The target is the molecular chaperone DnaK from Bacillaceae.

Target sequence: MRSNEIFYIKQELELIKNELLHRLFSEPISSTDIEQHHSIFEETNKHHILVEDMQNDLYDIEIALQKIDHGLFGYCEVTGQAIPIEKLKVLPTGRTLEDFSFVRNHY

Starting antibody Fv, with its heavy (HC) and light (LC) chains each numbered sequentially: VH: EVQLVQSGAEVKKPGSSVKVSCKASGGTDRFQIFSWVRQAPGQGLEWMGVILPMFGYTDYAQKFQGRVTITADESTSTAYMELSSLRSEDTAVYYCARVEVTSGSETLAYWGQGTLVTVSS VL: NFMLTQPHSVSESPGKTVTISCTRSSGSIGNYAVQWYQQRPGSAPTTVIYRNDERHSGVPDRFSGSIDSSSNSASLTISGLKTEDEADYYCQSRDSSTAENVFGGGTKLTVL

Backbone model:
Amino acid sequence: MRSNEIFYIKQELELIKNELLHRLFSEPISSTDIEQHHSIFEETNKHHILVEDMQNDLYDIEIALQKIDHGLFGYCEVTGQAIPIEKLKVLPTGRTLEDFSFVRNHY
Amino acid sequence: EVQLVQSGAEVKKPGSSVKVSCKASGGTDRFQIFSWVRQAPGQGLEWMGVILPMFGYTDYAQKFQGRVTITADESTSTAYMELSSLRSEDTAVYYCARVEVTSGSETLAYWGQGTLVTVSS
Amino acid sequence: NFMLTQPHSVSESPGKTVTISCTRSSGSIGNYAVQWYQQRPGSAPTTVIYRNDERHSGVPDRFSGSIDSSSNSASLTISGLKTEDEADYYCQSRDSSTAENVFGGGTKLTVL
């Protein structure tokens, strides 16, 4: 287990979590969310999608942090195979090897 | 649809503490957000604070900072509000609410029935 | 710190239309959405309007909300007034500086 690299990943995830929590409660209505004469449904969905994205990111970050705390971080949820640390540095919230199909190797 | 059921009315002496519970049932949200609001007799609504149990996040109105503690038990879908150093002006109905957050908005979407706390000697 | 100012009371006859105002003392009304709550005597509040103009589930379409940037205010409009609409109404919005939620002082609606 590469504990010093996992420690830095944990610190980064905690920073992002704190930033997202602050934005969730303090973010004003975005000017891009106030589009003129779109359907009310489209405008409502746009605002919902932006906040939902932040909430999804918070959920994914919390799961990754819990995996780190319980020694489960860095393994594919489907196969049980270890995920390379270089891929986890790029996408620390990835759960399966397939989540990394677009992540470039850095050899 | 979410239902919120609060603990029963309480009578307290000045200087003591009270802890009100709020159990939520129903709903499909990925994580729960609770807020507490109070209303003194004949008065308006006053926001006390919010909790996101999953993330260990709480925020309190400045007026109550240092006297209020909001906690939750996510396994039972129950939020708690504890107010310490009670005074007669803390006599109020205390409401919990489930919160829905959207861009620029914090909506108290579903409300508990309220809990009367009376502070008298 | 900001305040949301509502009239103390409004009254109108059944079948008529009433508008309840909610004026924001500082910061733009357009930056943080306004919610409206109804509280009948002896009851918990219920949500009527959220996000300025969206009706909460089960709320009749005779309830509507709006904002006006020129007066820095929000409005709750109730058309076709019914006696069951007699209640206290509160607006609510977020304080940009403290992230606290603020309620208006409340408006007592009497249906004559």

All structures and outcomes here are computed predictions, and none has been tested in the lab.

Round 1 makes the mutation LC R94K, which is predicted to improve binding and becomes the reference, the design that later variants build on and are compared with. The arginine in CDR-L3 lies against target F25 and hydrogen bonds to its backbone, while lysine keeps only the bond. Elsewhere, HC I33, LC A99 and LC Y32 gain contact with target F25, S26 and E27, respectively, as HC M54 leaves target E62 and HC G104 loses its backbone bond to target E27. The smaller charged tip may let neighboring residues settle around the target's F25 to I29 stretch.

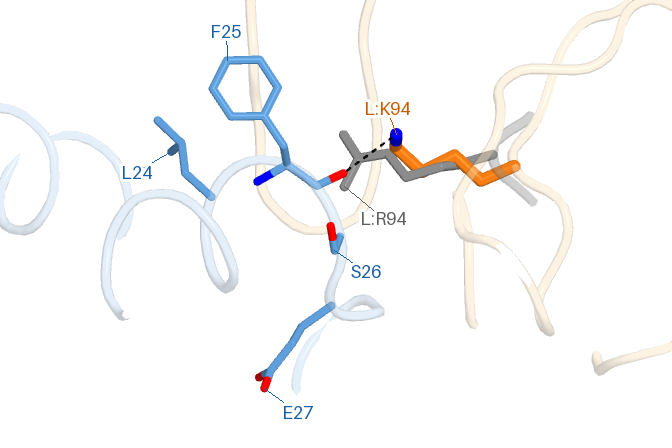
LC R94K, with the old side chain in gray, the new one in orange, and target L24, F25, S26 and E27 in blue. Here and below, any dashes link polar atoms that lie close in one sampled model; the description keeps to bonds found in a majority of the models.

Round 2 tries HC E106L, and predicted affinity is far lower. The glutamate in CDR-H3 rests against target F25, but with leucine the antibody cannot be placed reliably. Although leucine looks like a natural partner for phenylalanine, the result suggests that a polar group matters here, perhaps to support the shape of the loop.

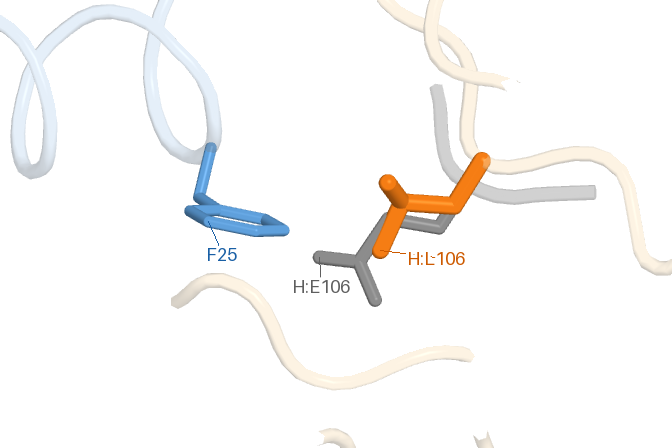
HC E106L beside target F25.

In round 3, LC A99Q comes out behind in the prediction. Both side chains touch target S26 from CDR-L3. With glutamine, HC G104 regains its backbone bond to target E27, while LC Y32 loses contact with that residue. A longer, polar side chain may fit less comfortably here than a methyl group.

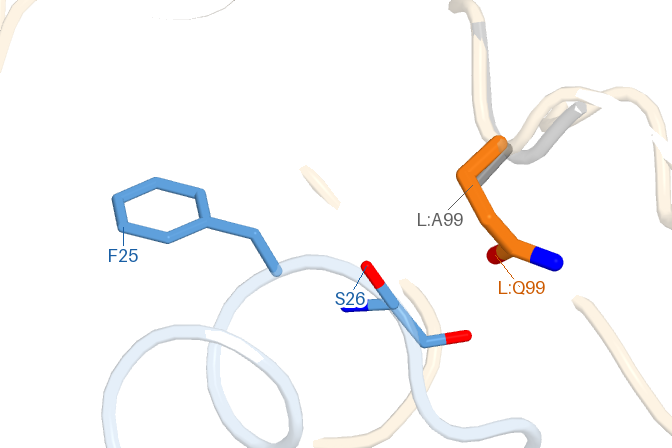
LC A99Q with target F25 and S26.

Round 4 pairs HC S103V with HC E106Q, both in CDR-H3, and the combination is predicted to be tolerated, with no clear gain. Serine only grazes the target, whereas valine meets target L24, E27 and M54. Glutamine stays against target F25 and adds a hydrogen bond to its backbone. The HC G104 bond to target E27 returns, but a backbone bond from HC F55 to target K17 disappears. A negative charge at HC 106 seems dispensable, at least in this pairing. Neither mutation is kept.

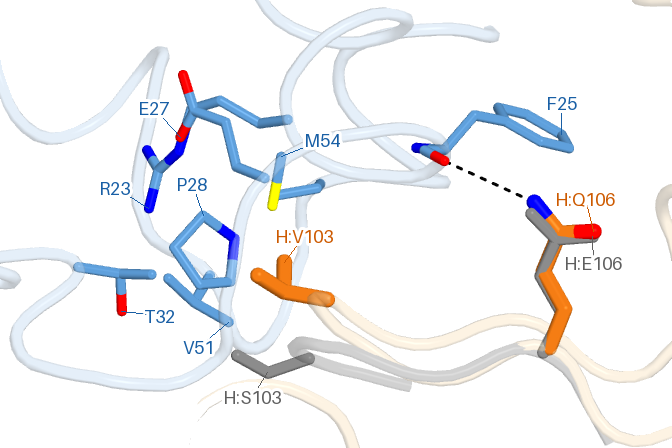
HC S103V and HC E106Q among target residues including F25, E27, P28 and M54.

Round 5 brings in HC F31H, which is predicted to impair binding. In CDR-H1, phenylalanine leans on target Q55 and Y59, while histidine holds on to Y59 alone. The larger, more hydrophobic ring probably covers this helical surface better.

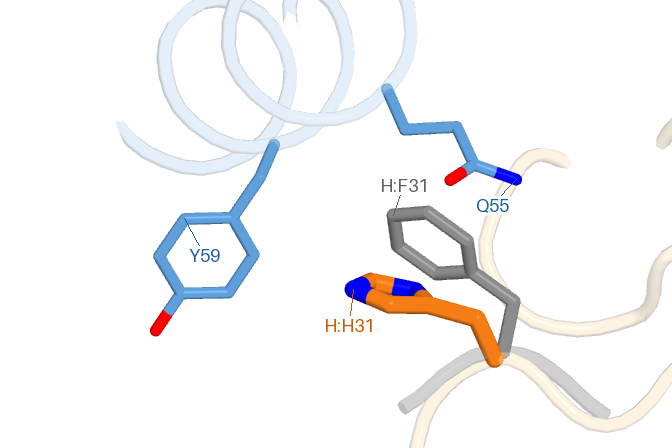
HC F31H next to target Q55 and Y59.

LC Y32G, in round 6, is predicted to destabilize the complex severely. This CDR-L1 tyrosine hydrogen bonds to the backbone of target S26 and lies across target E27 and P28. Glycine offers neither ring nor hydroxyl and may also loosen the antibody loop, which could explain why no dependable binding arrangement emerges.

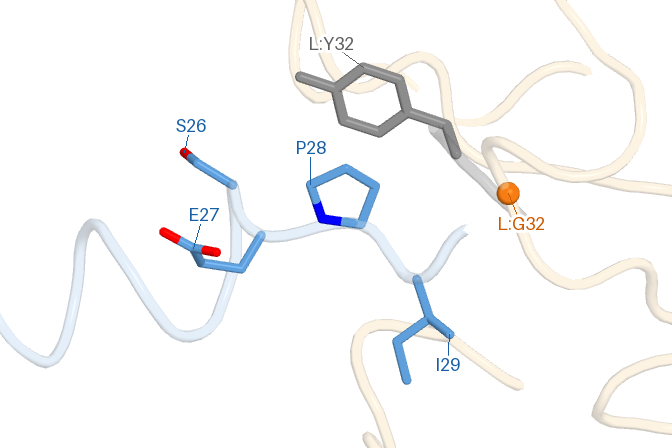
LC Y32G with target S26, E27, P28 and I29.

Round 7 tests LC R51K, and predicted affinity is about the same. In the reference, this CDR-L2 arginine touches target H48 and hydrogen bonds to it. Lysine finds no consistent partner, HC F55 loses its links to target K17 and Y59, and LC Y32 slips off target E27. The arginine's interaction appears to contribute little, and the reference stands.

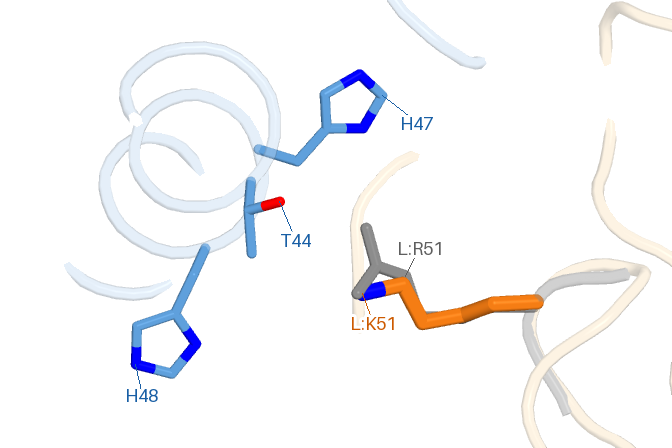
LC R51K near target T44, H47 and H48.

In round 8, LC Y32M is predicted to be damaging. The antibody's position becomes uncertain, so it is unclear what replaces the tyrosine's contacts with target S26, E27 and P28. Methionine's hydrophobic bulk may explain why it costs less than glycine, but it has no flat ring and no hydroxyl to offer the target backbone.

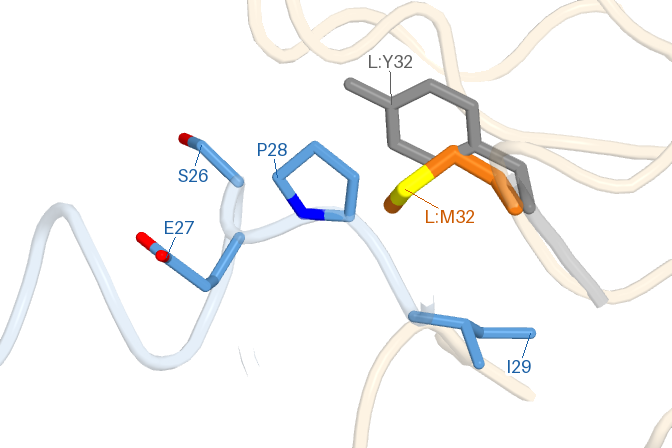
LC Y32M alongside target S26 through I29.

With LC R51F, round 9 comes out level in the prediction. Phenylalanine trades the hydrogen bond to target H48 for contact with target I29 and H47. HC G104 recovers its bond to target E27, while HC F55 again lets go of target K17 and Y59. Arginine, lysine and phenylalanine all fare alike, which points to a permissive position. The reference keeps arginine.

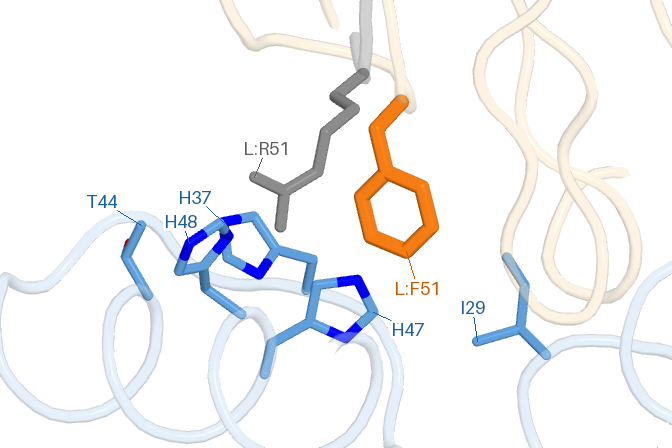
LC R51F with target I29, H37, T44, H47 and H48.

Round 10 combines HC F31R and LC A99T, and predicted affinity is lower. Arginine hydrogen bonds to target N56 but gives up the ring's contacts with target Q55 and Y59. Threonine still touches target S26, as alanine does. Meanwhile, HC I33 parts from target F25 and LC Y32 from target E27. Either mutation could be responsible, since each position has already fared worse with a different polar replacement.

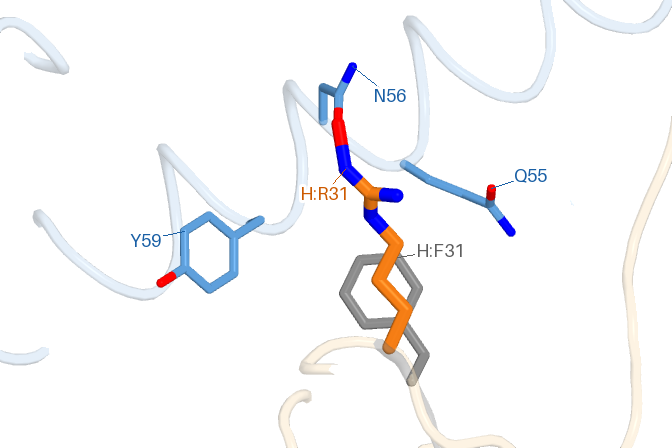
HC F31R beside target Q55, N56 and Y59.

Round 11 introduces LC Y32N, which comes out far behind in the prediction and leaves the antibody without a well-defined placement. Asparagine can form hydrogen bonds, but it is probably too short to reach the backbone of target S26 as tyrosine does, and too small to cover target E27 and P28. Polarity alone does not seem to be enough.

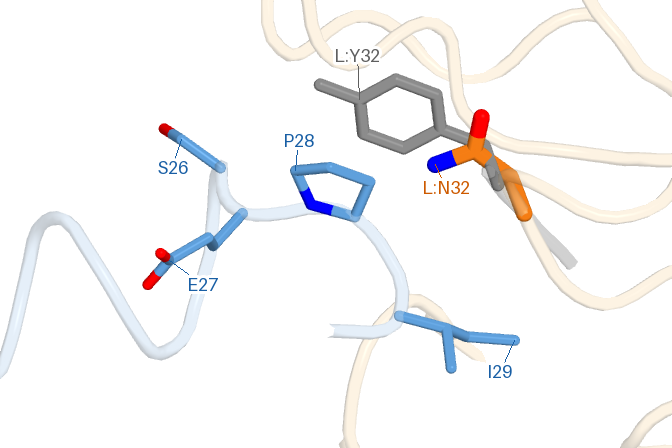
LC Y32N and target residues S26 through I29.

In round 12, HC M54K and HC E106F together are predicted to be highly damaging. In the reference, the CDR-H2 methionine rests on target Y59 and the glutamate on target F25, but the variant's structure is too uncertain to interpret. The outcome fits the earlier cost of a hydrophobic residue at HC 106, although the new charge at HC 54 may also contribute.

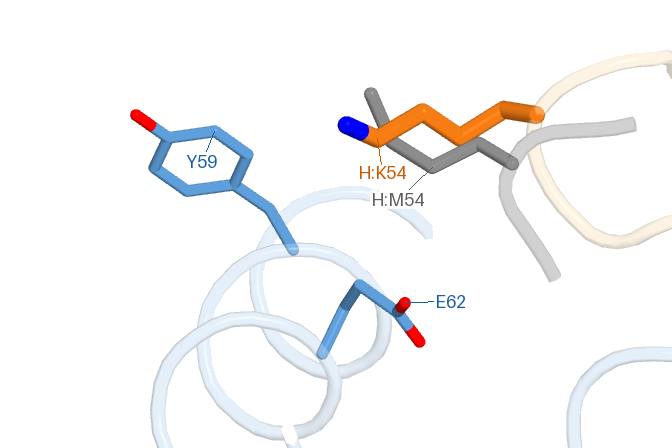
HC M54K with target Y59 and E62.

Round 13 makes the mutation LC K94M, which is predicted to impair binding sharply. Methionine is similar in size to lysine but lacks the charged amine that hydrogen bonds to the backbone of target F25, and no trustworthy complex results. Since arginine also makes that bond, a positively charged donor looks important here.

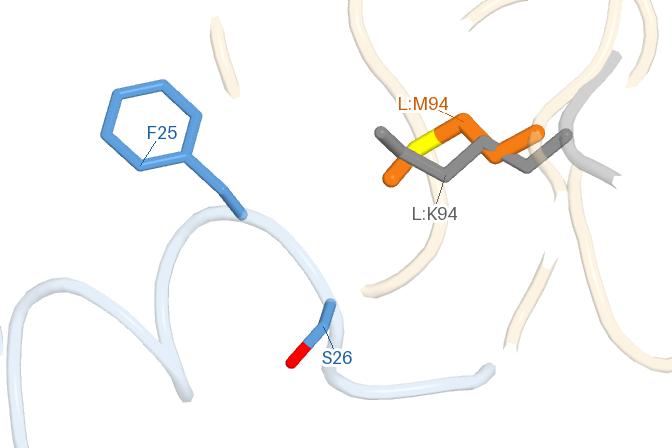
LC K94M next to target F25 and S26.

LC G30D, in round 14, is predicted to be tolerated without benefit and is not carried forward. Glycine and aspartate both merely brush target I29 from CDR-L1, though LC Y32 loses its contact with target E27. The position probably sits too near the edge of the interface for the added charge to matter.

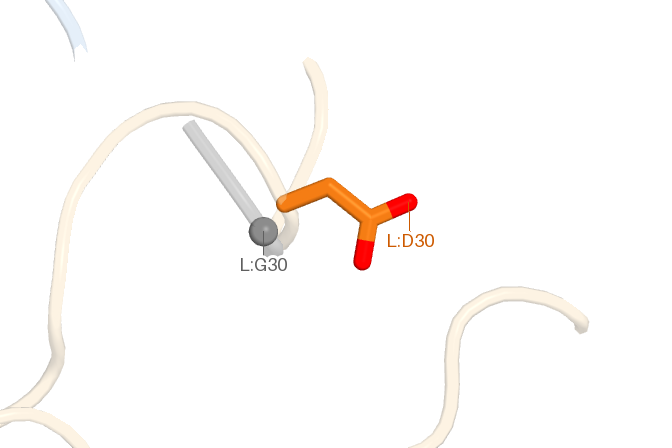
LC G30D, with no target residue close enough to be drawn.

Round 15 joins HC I33V with HC S103R, a pair that is predicted to stabilize the complex and becomes the new reference. Valine in CDR-H1 preserves isoleucine's contact with target F25. Where serine hardly reaches the target, arginine lies along target E27, forms a salt bridge with it and hydrogen bonds to the backbone of target P28, despite the like charge of target R23 nearby. HC V101 and HC G104 gain backbone bonds to target Q55 and E27, respectively. In exchange, HC F31 and HC F55 leave target Y59, and HC F55 loses its bond to target K17. The arginine's interactions are a plausible source of the gain, but neither mutation is tested alone.

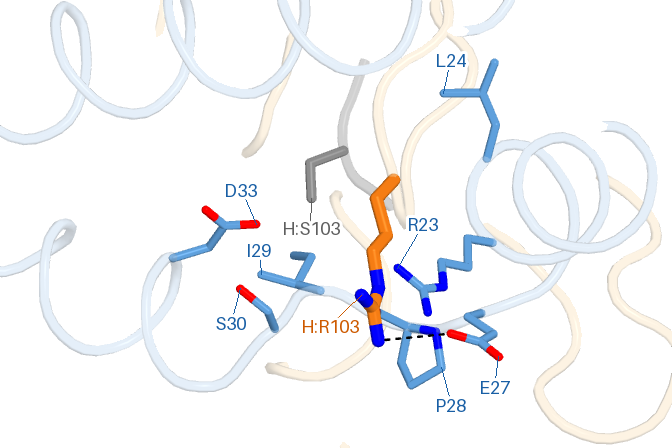
HC S103R among target residues including R23, E27, P28 and I29.

Round 16 tries HC F55A, which comes out ahead in the prediction and is kept in the reference. The CDR-H2 phenylalanine contacts target K17, L21, L58 and E62, whereas alanine makes only a backbone hydrogen bond to target K17. Neighboring HC M54 now reaches target L58, and HC V101 loses its bond to target Q55. The contacts do not fully explain the gain. One possibility is that the ring crowds this helical surface and the loop sits more easily without it.

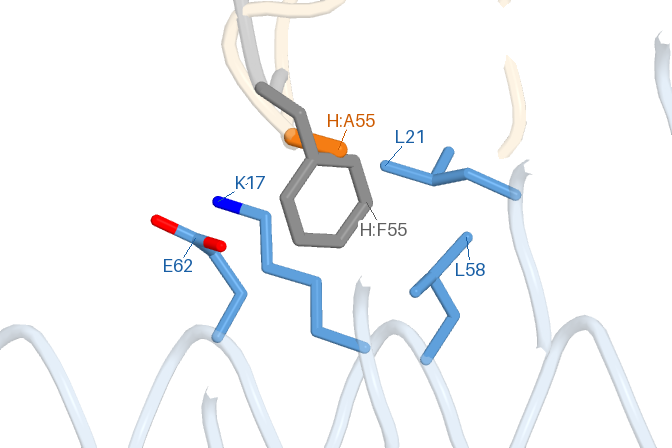
HC F55A with target K17, L21, L58 and E62.

In round 17, LC N31S leaves predicted affinity essentially unchanged, so asparagine stays. Serine drops the contact with target P28 but preserves the backbone-to-backbone hydrogen bond with target I29. That bond needs no particular side chain, which may be why CDR-L1 accepts the swap.

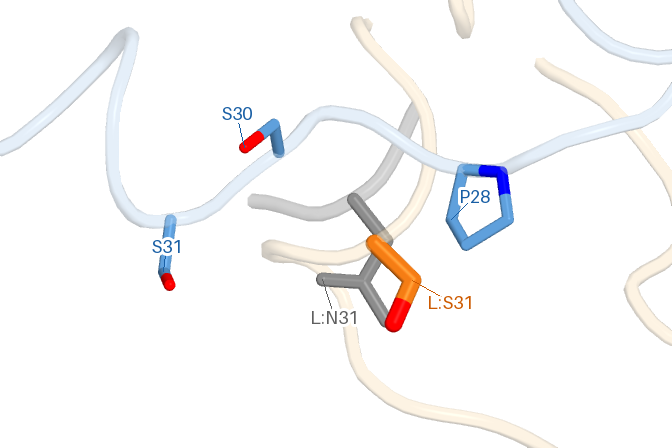
LC N31S near target P28, S30 and S31.

The best design of the series is the one from round 16, carrying LC R94K, HC I33V, HC S103R and HC F55A. It comes out far ahead of the start in the prediction, with moderate confidence in the modelled interface.

Final sequence: VH: EVQLVQSGAEVKKPGSSVKVSCKASGGTDRFQVFSWVRQAPGQGLEWMGVILPMAGYTDYAQKFQGRVTITADESTSTAYMELSSLRSEDTAVYYCARVEVTRGSETLAYWGQGTLVTVSS VL: NFMLTQPHSVSESPGKTVTISCTRSSGSIGNYAVQWYQQRPGSAPTTVIYRNDERHSGVPDRFSGSIDSSSNSASLTISGLKTEDEADYYCQSKDSSTAENVFGGGTKLTVL

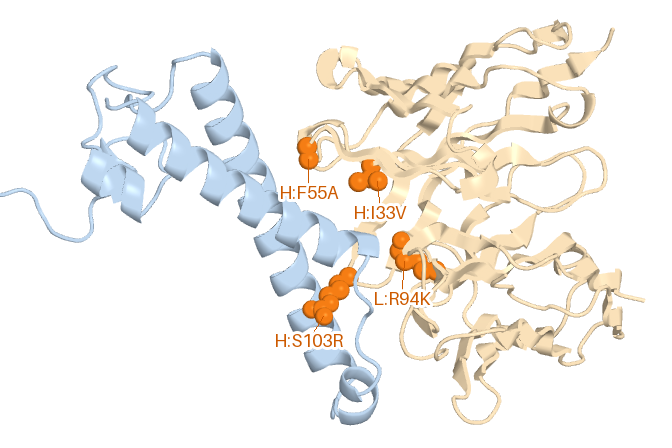
The whole final complex, with the target in pale blue, the antibody in pale orange and the side chains that differ from the start as orange spheres.

Against this target, the predictions favor a binder that grips the stretch from F25 to I29, especially its backbone. The clearest preferences are tyrosine at LC 32, bonding to target S26 while covering E27 and P28, and a positively charged donor at LC 94 for the backbone of target F25, with lysine ahead of arginine. HC V33, L52, Y57 and V101 give target F25 hydrophobic surroundings, yet HC 106 beside it appears to need a polar side chain such as glutamate. Arginine at HC 103, facing target E27, is favored together with valine at HC 33, while the backbones of HC G104 and LC N31 hold the same target loop.

On the target's helices, the predictions favor phenylalanine at HC 31 but the much smaller alanine at HC 55, so extra contact is not always an advantage. LC 30, 31 and 51 accept the replacements tried. The changes to avoid are replacing the LC 32 tyrosine, removing the donor at LC 94, making HC 106 hydrophobic, and putting more polar side chains at HC 31 or bulkier polar ones at LC 99.